# Side-chain replacements in a nanobody against PemK-like protein

Target, PemK-like protein: MAHFDFGEVYWIEKSFDDDPEQSKLRPAIIVGKENDDLILVATTTQGPEDPPKPYDQFKFPILNWRKAGLTEPSWCLCLVLIELPKEALQKCIGKMDERDYEILLDFLETVHG

Starting nanobody, numbered sequentially along the chain: DVQLVESGGGLVQAGGSLGLSCAASGTIVKTEFVGWYRQAPGKQREMVATSISGQPPEYADSAKGRFTISRDNAKNTVYLQMNSLKPEDTAVYYCNYHRLTRDFDELEYWGQGTQVTVSS

Co-folded model of the target and the binder:
């Protein structure tokens, strides 16, 4: 029943909270599939800093973030991959621009090999 | 939370070697990024060596071929082996840890530093 396409952006609820504070839904992008699980890359609105933090080297800018359905400039946290069954997808909020997505896939290959 | 304790500093003759250790304690999650930095008198703190999971170590040009960063994850300890020491290596050496929270915030921790003095 659940339909998806690669490059689509979904709200993903984090299921592992170490802090009693509420966790928020966060946008993530479908970038692959293994067996019955989807592979998504997490996003953040915390861009690279000056001087850069260690994880800034793994941040990929989503240039056309409005087309992706995002409300502010955002980056993919390419070190952080999320595996979910397709049944865990909730609301699609957009789809990455095709050019942004193609470059993202190349970048993911350099990070993960 | 995480506490970092450096050790292994001291006085050494030029050409000698020292091994630094940084023990991490407290609430330990996967150690993602570890680094050694140094600050000489009157200078800014500079990177010496860094290691991030799944990536090759990186070294400052001044350290390449002489210094080696390594980890013992079972002991939550990171090391800096320093060989062929020069007087310009004299500095306070700090270890640095970064980790991502489950909310993808990056947290940073610094040790208090250990003095390394290289005499000619």
């Amino acid at each position: 029943m659940a339909h998806f396409d690669f490059g689509e952006v979904y709200w993903i609820e984090k299921s592992f909270d170490d802090d009693p504070e509420q966790s928020k839904l966060r946008p993530a992008i479908i970038v692959g599939k293994e067996n019955d699980d989807l592979i998504l890359v997490a996003t953040t609105t915390q861009g690279p800093e000056d001087p850069p933090k260690p994880y800034d080297q793994f941040k990929f800018p989503i240039l056309n973030w409005r087309k992706a359905g995002l409300t502010e400039p955002s980056w993919c946290l390419c070190l952080v991959l999320i595996e979910l069954p397709k049944e865990a997808l909730q609301k699609c909020i957009g789809k990455m621009d095709e050019r942004d997505y193609e470059i993202l896939l190349d970048f993911l290959e350099t990070v993960h090999g | 939370d995480v506490q970092l304790v450096e050790s292994g500093g001291g006085l050494v003759q030029a050409g000698g070697s020292l091994g630094l250790s940084c023990a991490a304690s407290g609430t330990i999650v996967k150690t993602e990024f570890v680094g050694w930095y140094r600050q000489a008198p009157g200078k800014q703190r500079e990177m010496v060596a860094t290691s991030i999971s799944g990536q090759p170590p990186e070294y400052a040009d001044s350290a390449k071929g002489r210094f080696t960063i390594s980890r013992d994850n079972a002991k939550n300890t990171v090391y800096l082996q320093m060989n062929s020491l020069k007087p310009e290596d004299t500095a306070v050496y700090y270890c640095n840890y970064h980790r991502l929270t489950r909310d993808f915030d990056e947290l940073e921790y610094w040790g208090q530093g250990t003095q390394v003095t290289v005499s000619s």

The structures and outcomes described here are a structural model's predictions, and none was measured.

## Round 1: Phe104Trp/Glu106Trp

The Phe104Trp/Glu106Trp variant was predicted to bind less strongly than the starting design and was dropped. In the binder's CDR3 loop, Phe104 had rested against target Lys14, Arg26, Ala42, Leu77 and Val80, and Glu106 against target Lys53 and Tyr55. Two tryptophans may have been too bulky, but the variant could not be placed reliably enough to tell.

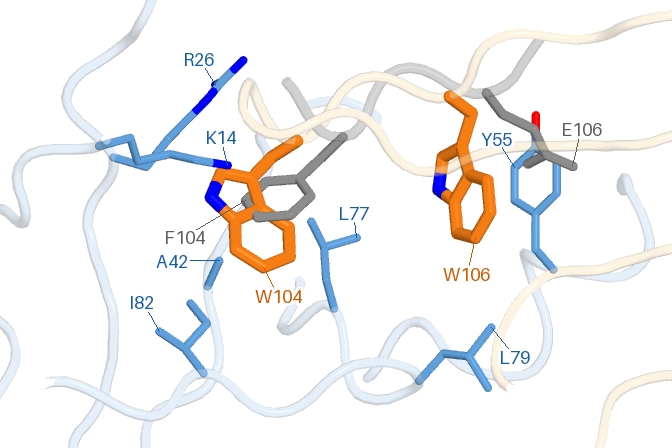
Phe104Trp/Glu106Trp near target Arg26, Tyr55 and Leu77, with old side chains gray, new ones orange and target residues blue. In every panel, a dashed line is a polar contact in that particular model; the discussion ignores those that don't recur across predictions.

## Round 2: Phe33Leu/Ile52Val/Phe104Val/Asp105Glu

Modelled binding fell after Phe33Leu/Ile52Val/Phe104Val/Asp105Glu, so the starting design stayed. Binder Phe33 had touched target Pro54, Ile52 had touched target Phe58, and Asp105 had grazed target Gln46. Shrinking three hydrophobic side chains together may have cost packing, though no dependable structure emerged.

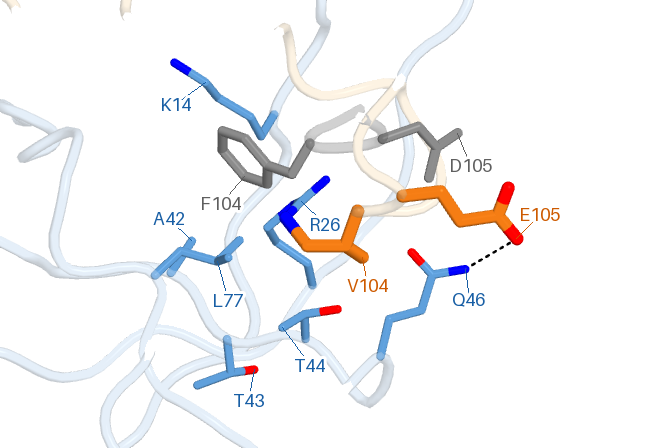
Phe104Val and Asp105Glu with target Arg26, Ala42, Gln46 and Leu77.

## Round 3: Phe33Ile/Ile52Leu/His98Asn/Arg102Glu

Compared with the start, the binder carrying Phe33Ile/Ile52Leu/His98Asn/Arg102Glu gained predicted affinity and became the best design so far. Binder Ile33 and Asn98 kept their predecessors' contact with target Pro54 and added Tyr55, with which Asn98 also made a backbone hydrogen bond. Leu52 reached target Leu79 as well as Phe58. Glu102 stayed against target Phe16 but lost the arginine's backbone hydrogen bond to Lys14.

Elsewhere, binder Thr31 gained a backbone hydrogen bond to target Tyr55, and Glu106 formed salt bridges with target Lys53 and Lys59. The loops seemed better seated, although no single replacement could take the credit.

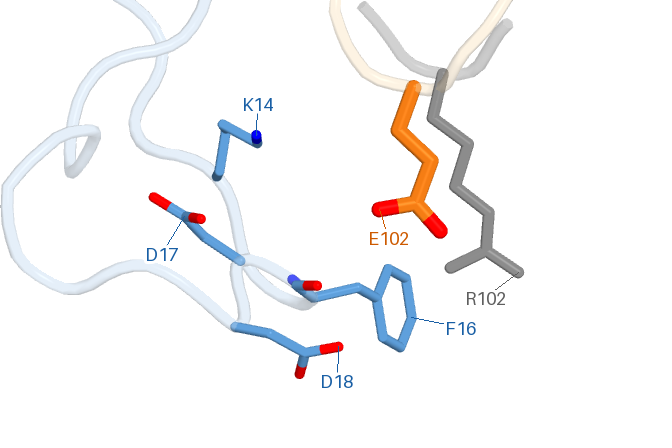
Arg102Glu with target Lys14, Phe16, Asp17 and Asp18.

## Round 4: Ile33Phe/Asn98Gly

The Ile33Phe/Asn98Gly variant was expected to bind far less strongly than the best design so far and was discarded. Both original residues had lain against target Pro54 and Tyr55, and the new contacts could not be established. Glycine removes a side chain and loosens the backbone, either of which may have weakened this patch.

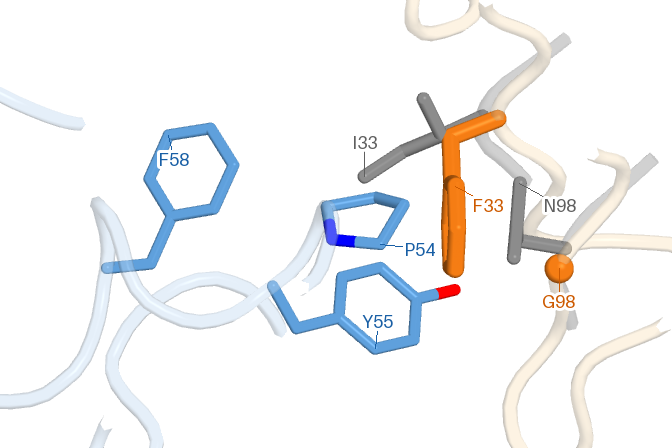
Ile33Phe/Asn98Gly with target Pro54, Tyr55 and Phe58.

## Round 5: Asp103Ala/Phe104Tyr

Per the model, binding stayed about level after Asp103Ala/Phe104Tyr, and the pair was not adopted. Binder Ala103 traded the aspartate's contact with target Lys14 for Phe16 and Lys24, keeping the backbone hydrogen bond to Arg26. That bond evidently needed no carboxylate. Tyr104 lost target Leu77 but retained Arg26, Ala42, Val80 and Ile82, suggesting that the site could accommodate a hydroxyl.

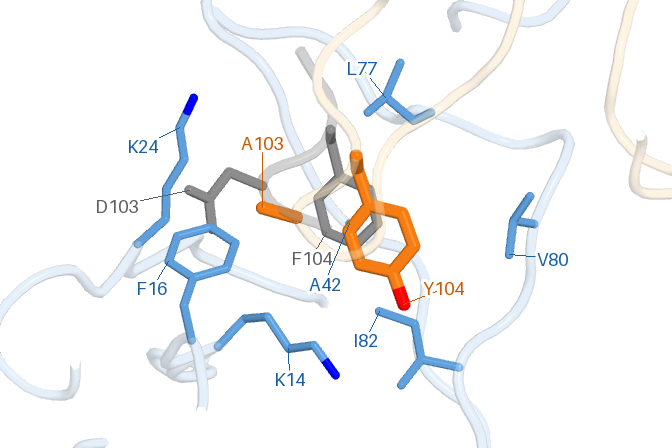
Asp103Ala/Phe104Tyr with target Phe16, Lys24, Val80 and Ile82.

## Round 6: Ile33Leu/Glu58Arg

Against the best design so far, Ile33Leu/Glu58Arg showed a loss of computed affinity and was set aside. Binder Leu33 added target Phe58 to Pro54 and Tyr55. Arg58 also reached that phenylalanine, whereas the glutamate had only brushed target Gln57. Binder Glu108 picked up target Pro54, but Glu102 lost target Phe16 and Phe104 lost target Ile82. The local gains may have come at the expense of fit elsewhere.

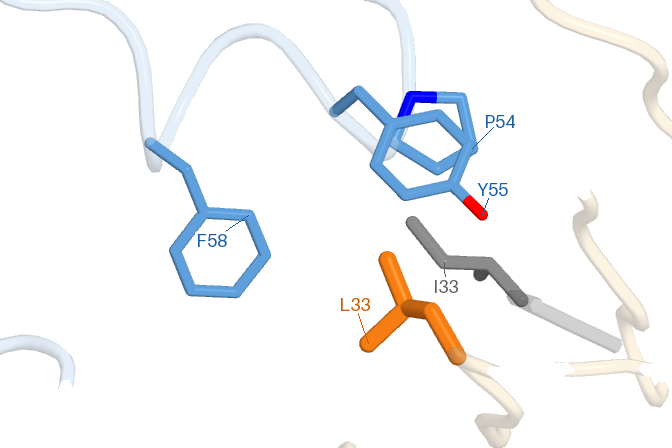
Ile33Leu with target Pro54, Tyr55 and Phe58.

## Round 7: Asp105Glu/Glu106Tyr

In the model, the Asp105Glu/Glu106Tyr variant seemed to bind far more weakly than the best design so far, which was kept. Binder Asp105 had formed a salt bridge with target Arg26, as Glu106 had with Lys53 and Lys59. The variant's placement was uncertain, but a neutral tyrosine cannot form salt bridges, making the lost charge a plausible cause.

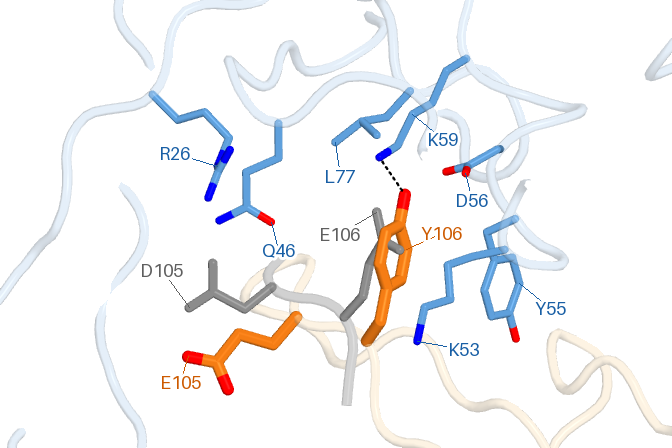
Asp105Glu/Glu106Tyr with target Arg26, Lys53 and Lys59.

## Round 8: Phe104Leu/Glu106Asp

Predicted binding moved downward after Phe104Leu/Glu106Asp, and neither replacement was retained. Binder Leu104 held target Arg26, Leu77 and Val80 but lost Ala42 and Ile82. Asp106 touched target Lys53 and Tyr55 without making either salt bridge, perhaps because aspartate is one methylene shorter than glutamate. A new backbone hydrogen bond between binder Ile33 and target Tyr55 did not make up the difference.

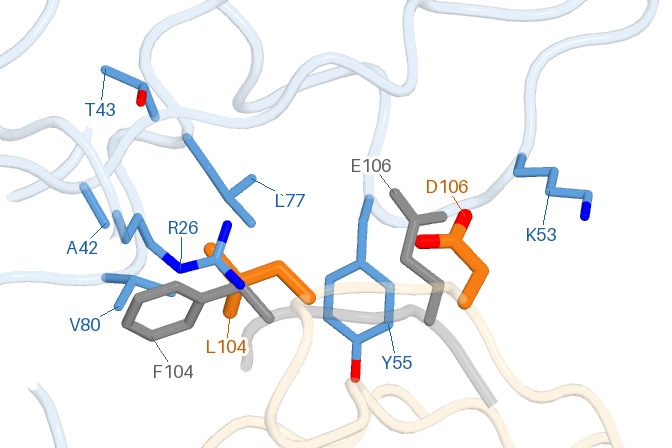
Phe104Leu/Glu106Asp with target Lys53, Tyr55, Leu77 and Val80.

## Round 9: Asp103Tyr/Phe104Arg

The binder carrying Asp103Tyr/Phe104Arg had lower modelled affinity than the best design so far and was dropped. Its Tyr103 behaved like the earlier alanine, touching target Phe16 and Lys24 and preserving the backbone bond to Arg26. Of the phenylalanine's partners, Arg104 kept only target Leu77. A positive charge probably suited this largely hydrophobic site beside Arg26 poorly.

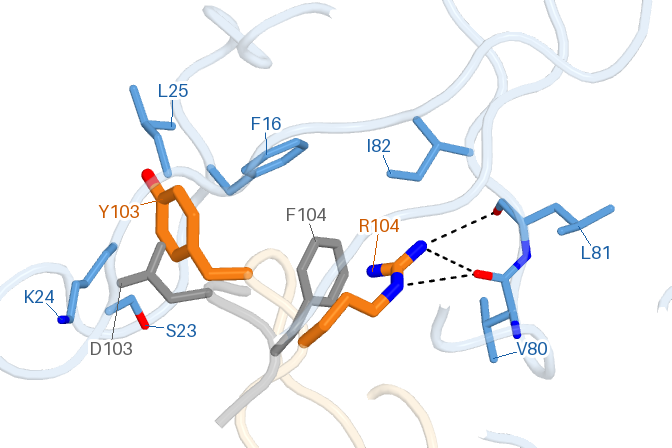
Asp103Tyr/Phe104Arg with target Phe16, Lys24, Val80 and Ile82.

## Round 10: Ile33Leu/Leu100Asn

The Ile33Leu/Leu100Asn variant was predicted to bind much less strongly than the best design so far and went no further. Binder Ile33 and Leu100 had both leaned on target Tyr55, and a polar asparagine may have covered that ring less well. Without a trustworthy structure, and with Leu33 also present in round 6, the cause remained open.

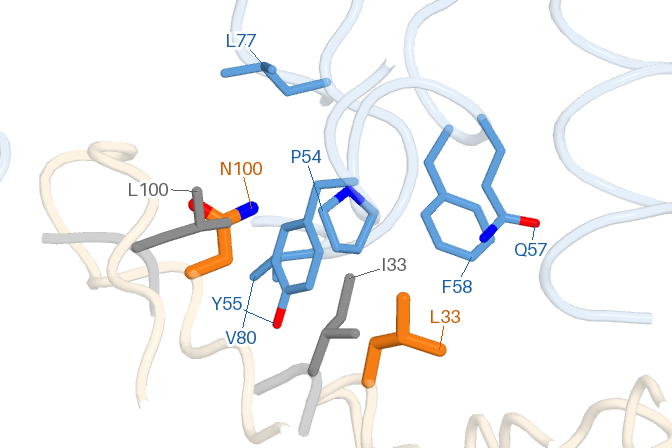
Ile33Leu/Leu100Asn with target Pro54, Tyr55 and Leu77.

## Round 11: Ile28Phe/Gln55Phe

Computed binding rose after Ile28Phe/Gln55Phe, and both replacements were carried forward. In CDR2, binder Gln55 had touched target Phe58 and hydrogen-bonded to the backbone of Val111. Phe55 exchanged that bond for packing across target Phe58, Leu79 and Val111, a nonpolar surface well suited to an aromatic ring. Binder position 28 made no persistent target contact before or after, so Phe55 was the likelier contributor, though it was not tested alone.

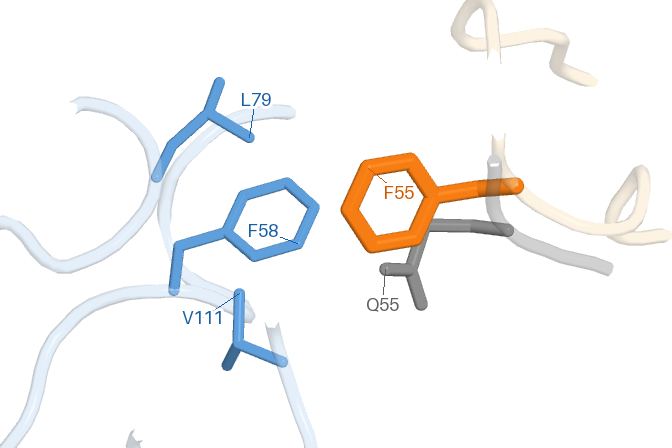
Gln55Phe with target Phe58, Leu79 and Val111.

## Round 12: Asn98Glu/Glu102Gln

Relative to the best design so far, Asn98Glu/Glu102Gln showed a large loss of predicted affinity and was rejected. Binder Glu98 kept the asparagine's contacts, while Gln102 touched target Phe16 where the glutamate had sat against the like-charged Asp17. Binder Asp105 gained a hydrogen bond to target Gln46, and Thr31 lost target Val80. These contacts did not explain so large a drop, although burying a charge against target Pro54 and Tyr55 might have been costly.

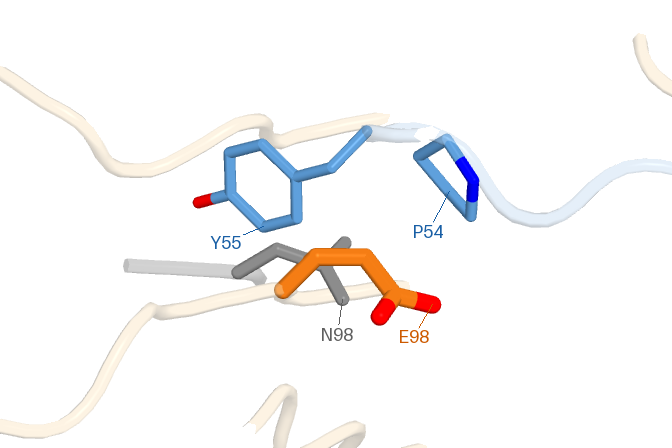
Asn98Glu with target Pro54 and Tyr55.

## Round 13: Thr101Asp/Asp103Gly

The Thr101Asp/Asp103Gly variant was expected to bind more strongly than the best design so far and took its place. Binder Asp101 grazed target Phe16, where threonine had made no lasting contact. Gly103 gave up packing against target Phe16 and Lys24 but kept the backbone bond to Arg26, and Phe104 lost target Leu77. The contacts did not account for the gain; glycine may have eased the loop's backbone geometry.

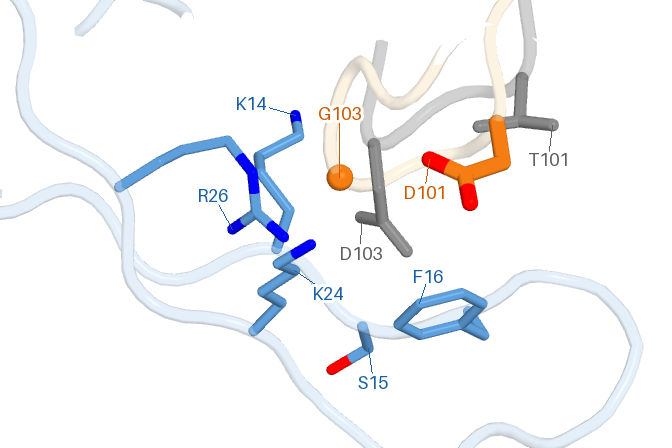
Thr101Asp/Asp103Gly with target Phe16, Lys24 and Arg26.

## Round 14: Ile33Phe/Gly103Asn

According to the model, binding declined after Ile33Phe/Gly103Asn, so the previous design stood. Binder Phe33 added target Phe58 to Pro54 and Tyr55, Asn103 preserved the backbone bond to target Arg26, and Glu102 moved away from target Asp17. None of this clearly explained the decline. As in round 6, reaching Phe58 from position 33 did not ensure an improvement.

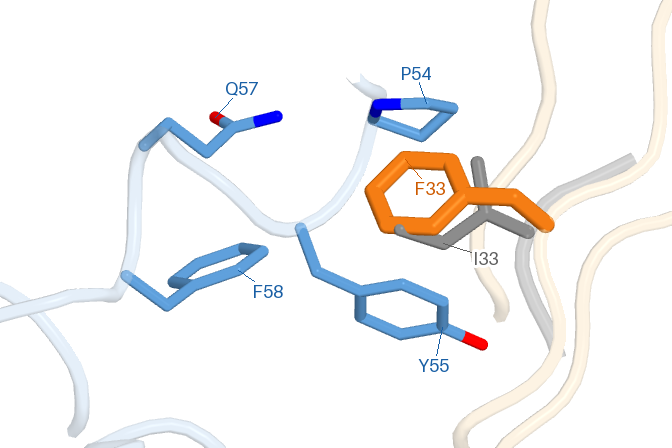
Ile33Phe with target Pro54, Tyr55 and Phe58.

## Round 15: Thr31Asn/Phe104Gln

The binder carrying Thr31Asn/Phe104Gln gained modelled affinity over the best design so far, and both replacements were kept. In CDR1, Asn31 preserved the threonine's backbone hydrogen bond to target Tyr55 and its contact with Leu79. Gln104 touched target Leu77 and Val80, where phenylalanine had touched Ala42, Val80 and Ile82, and binder Leu100 lost target Leu77. The contacts offered no clear reason for the gain, but an aromatic ring at 104 was apparently dispensable here.

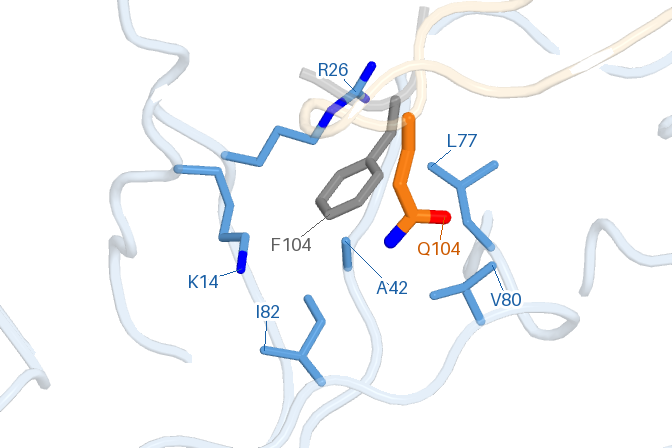
Phe104Gln with target Ala42, Leu77, Val80 and Ile82.

## Round 16: Glu32Asp/Arg99Phe

The Glu32Asp/Arg99Phe variant was predicted to bind less strongly than the best design so far and was not kept. Either acid at binder position 32 only skimmed target Tyr55. Arg99 had made a backbone hydrogen bond to that tyrosine, whereas Phe99 scarcely reached it. The new side chain may have shifted the loop enough to break the bond.

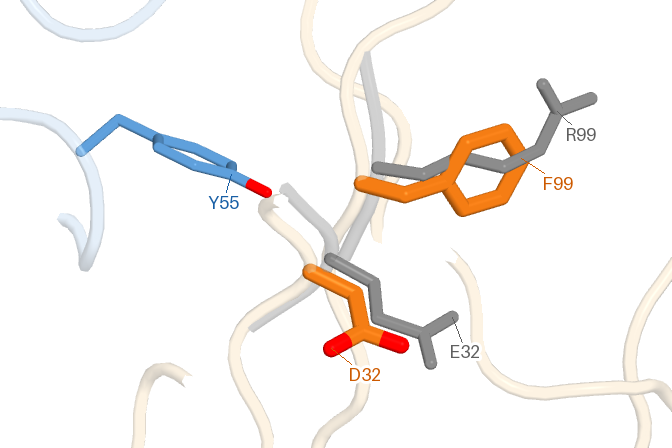
Glu32Asp/Arg99Phe with target Tyr55.

## The resulting design

The best design overall came from round 15 and was predicted, with a confidently modelled interface, to bind far more strongly than the start. It carried Ile28Phe/Thr31Asn/Phe33Ile/Ile52Leu/Gln55Phe/His98Asn/Thr101Asp/Arg102Glu/Asp103Gly/Phe104Gln.

Final sequence: DVQLVESGGGLVQAGGSLGLSCAASGTFVKNEIVGWYRQAPGKQREMVATSLSGFPPEYADSAKGRFTISRDNAKNTVYLQMNSLKPEDTAVYYCNYNRLDEGQDELEYWGQGTQVTVSS

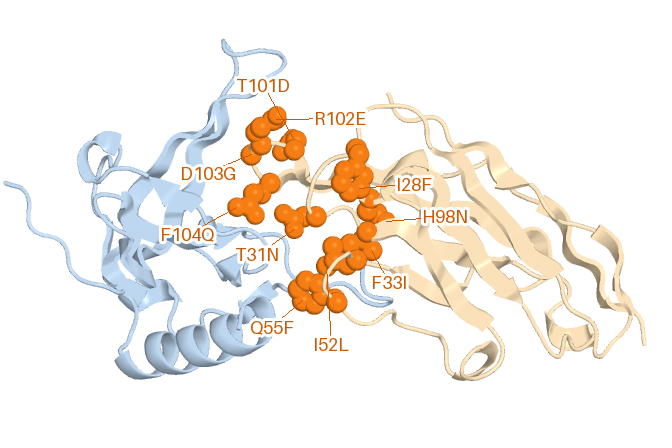
The final complex, with the target pale blue, the binder pale orange and side chains that differ from the start as orange spheres.

## What the predictions favored

Because replacements always came in groups, preferences at single positions are inferences. The predictions favored surrounding target Pro54 and Tyr55 with aliphatic Ile33 and Leu100 and a small, neutral Asn98, supported by backbone hydrogen bonds at binder positions 31, 98 and 99. They also favored hydrophobic Leu52 and Phe55 over the target's Phe58, Leu79 and Val111 patch.

Along CDR3, the favored design paired acids with target bases: Asp105 with Lys24 and Arg26, and the longer Glu106 with Lys53 and Lys59. Glycine sufficed at binder position 103 for the backbone bond to target Arg26. At 104, uncharged phenylalanine, tyrosine or glutamine could each sit beside target Val80.

The binder changes to avoid, on this evidence, were leucine or phenylalanine at 33, glycine or glutamate at 98, phenylalanine at 99, asparagine at 100, and shortening or neutralizing Glu106. Tryptophan, valine, leucine and arginine at 104 likewise appeared only in variants predicted to bind more weakly.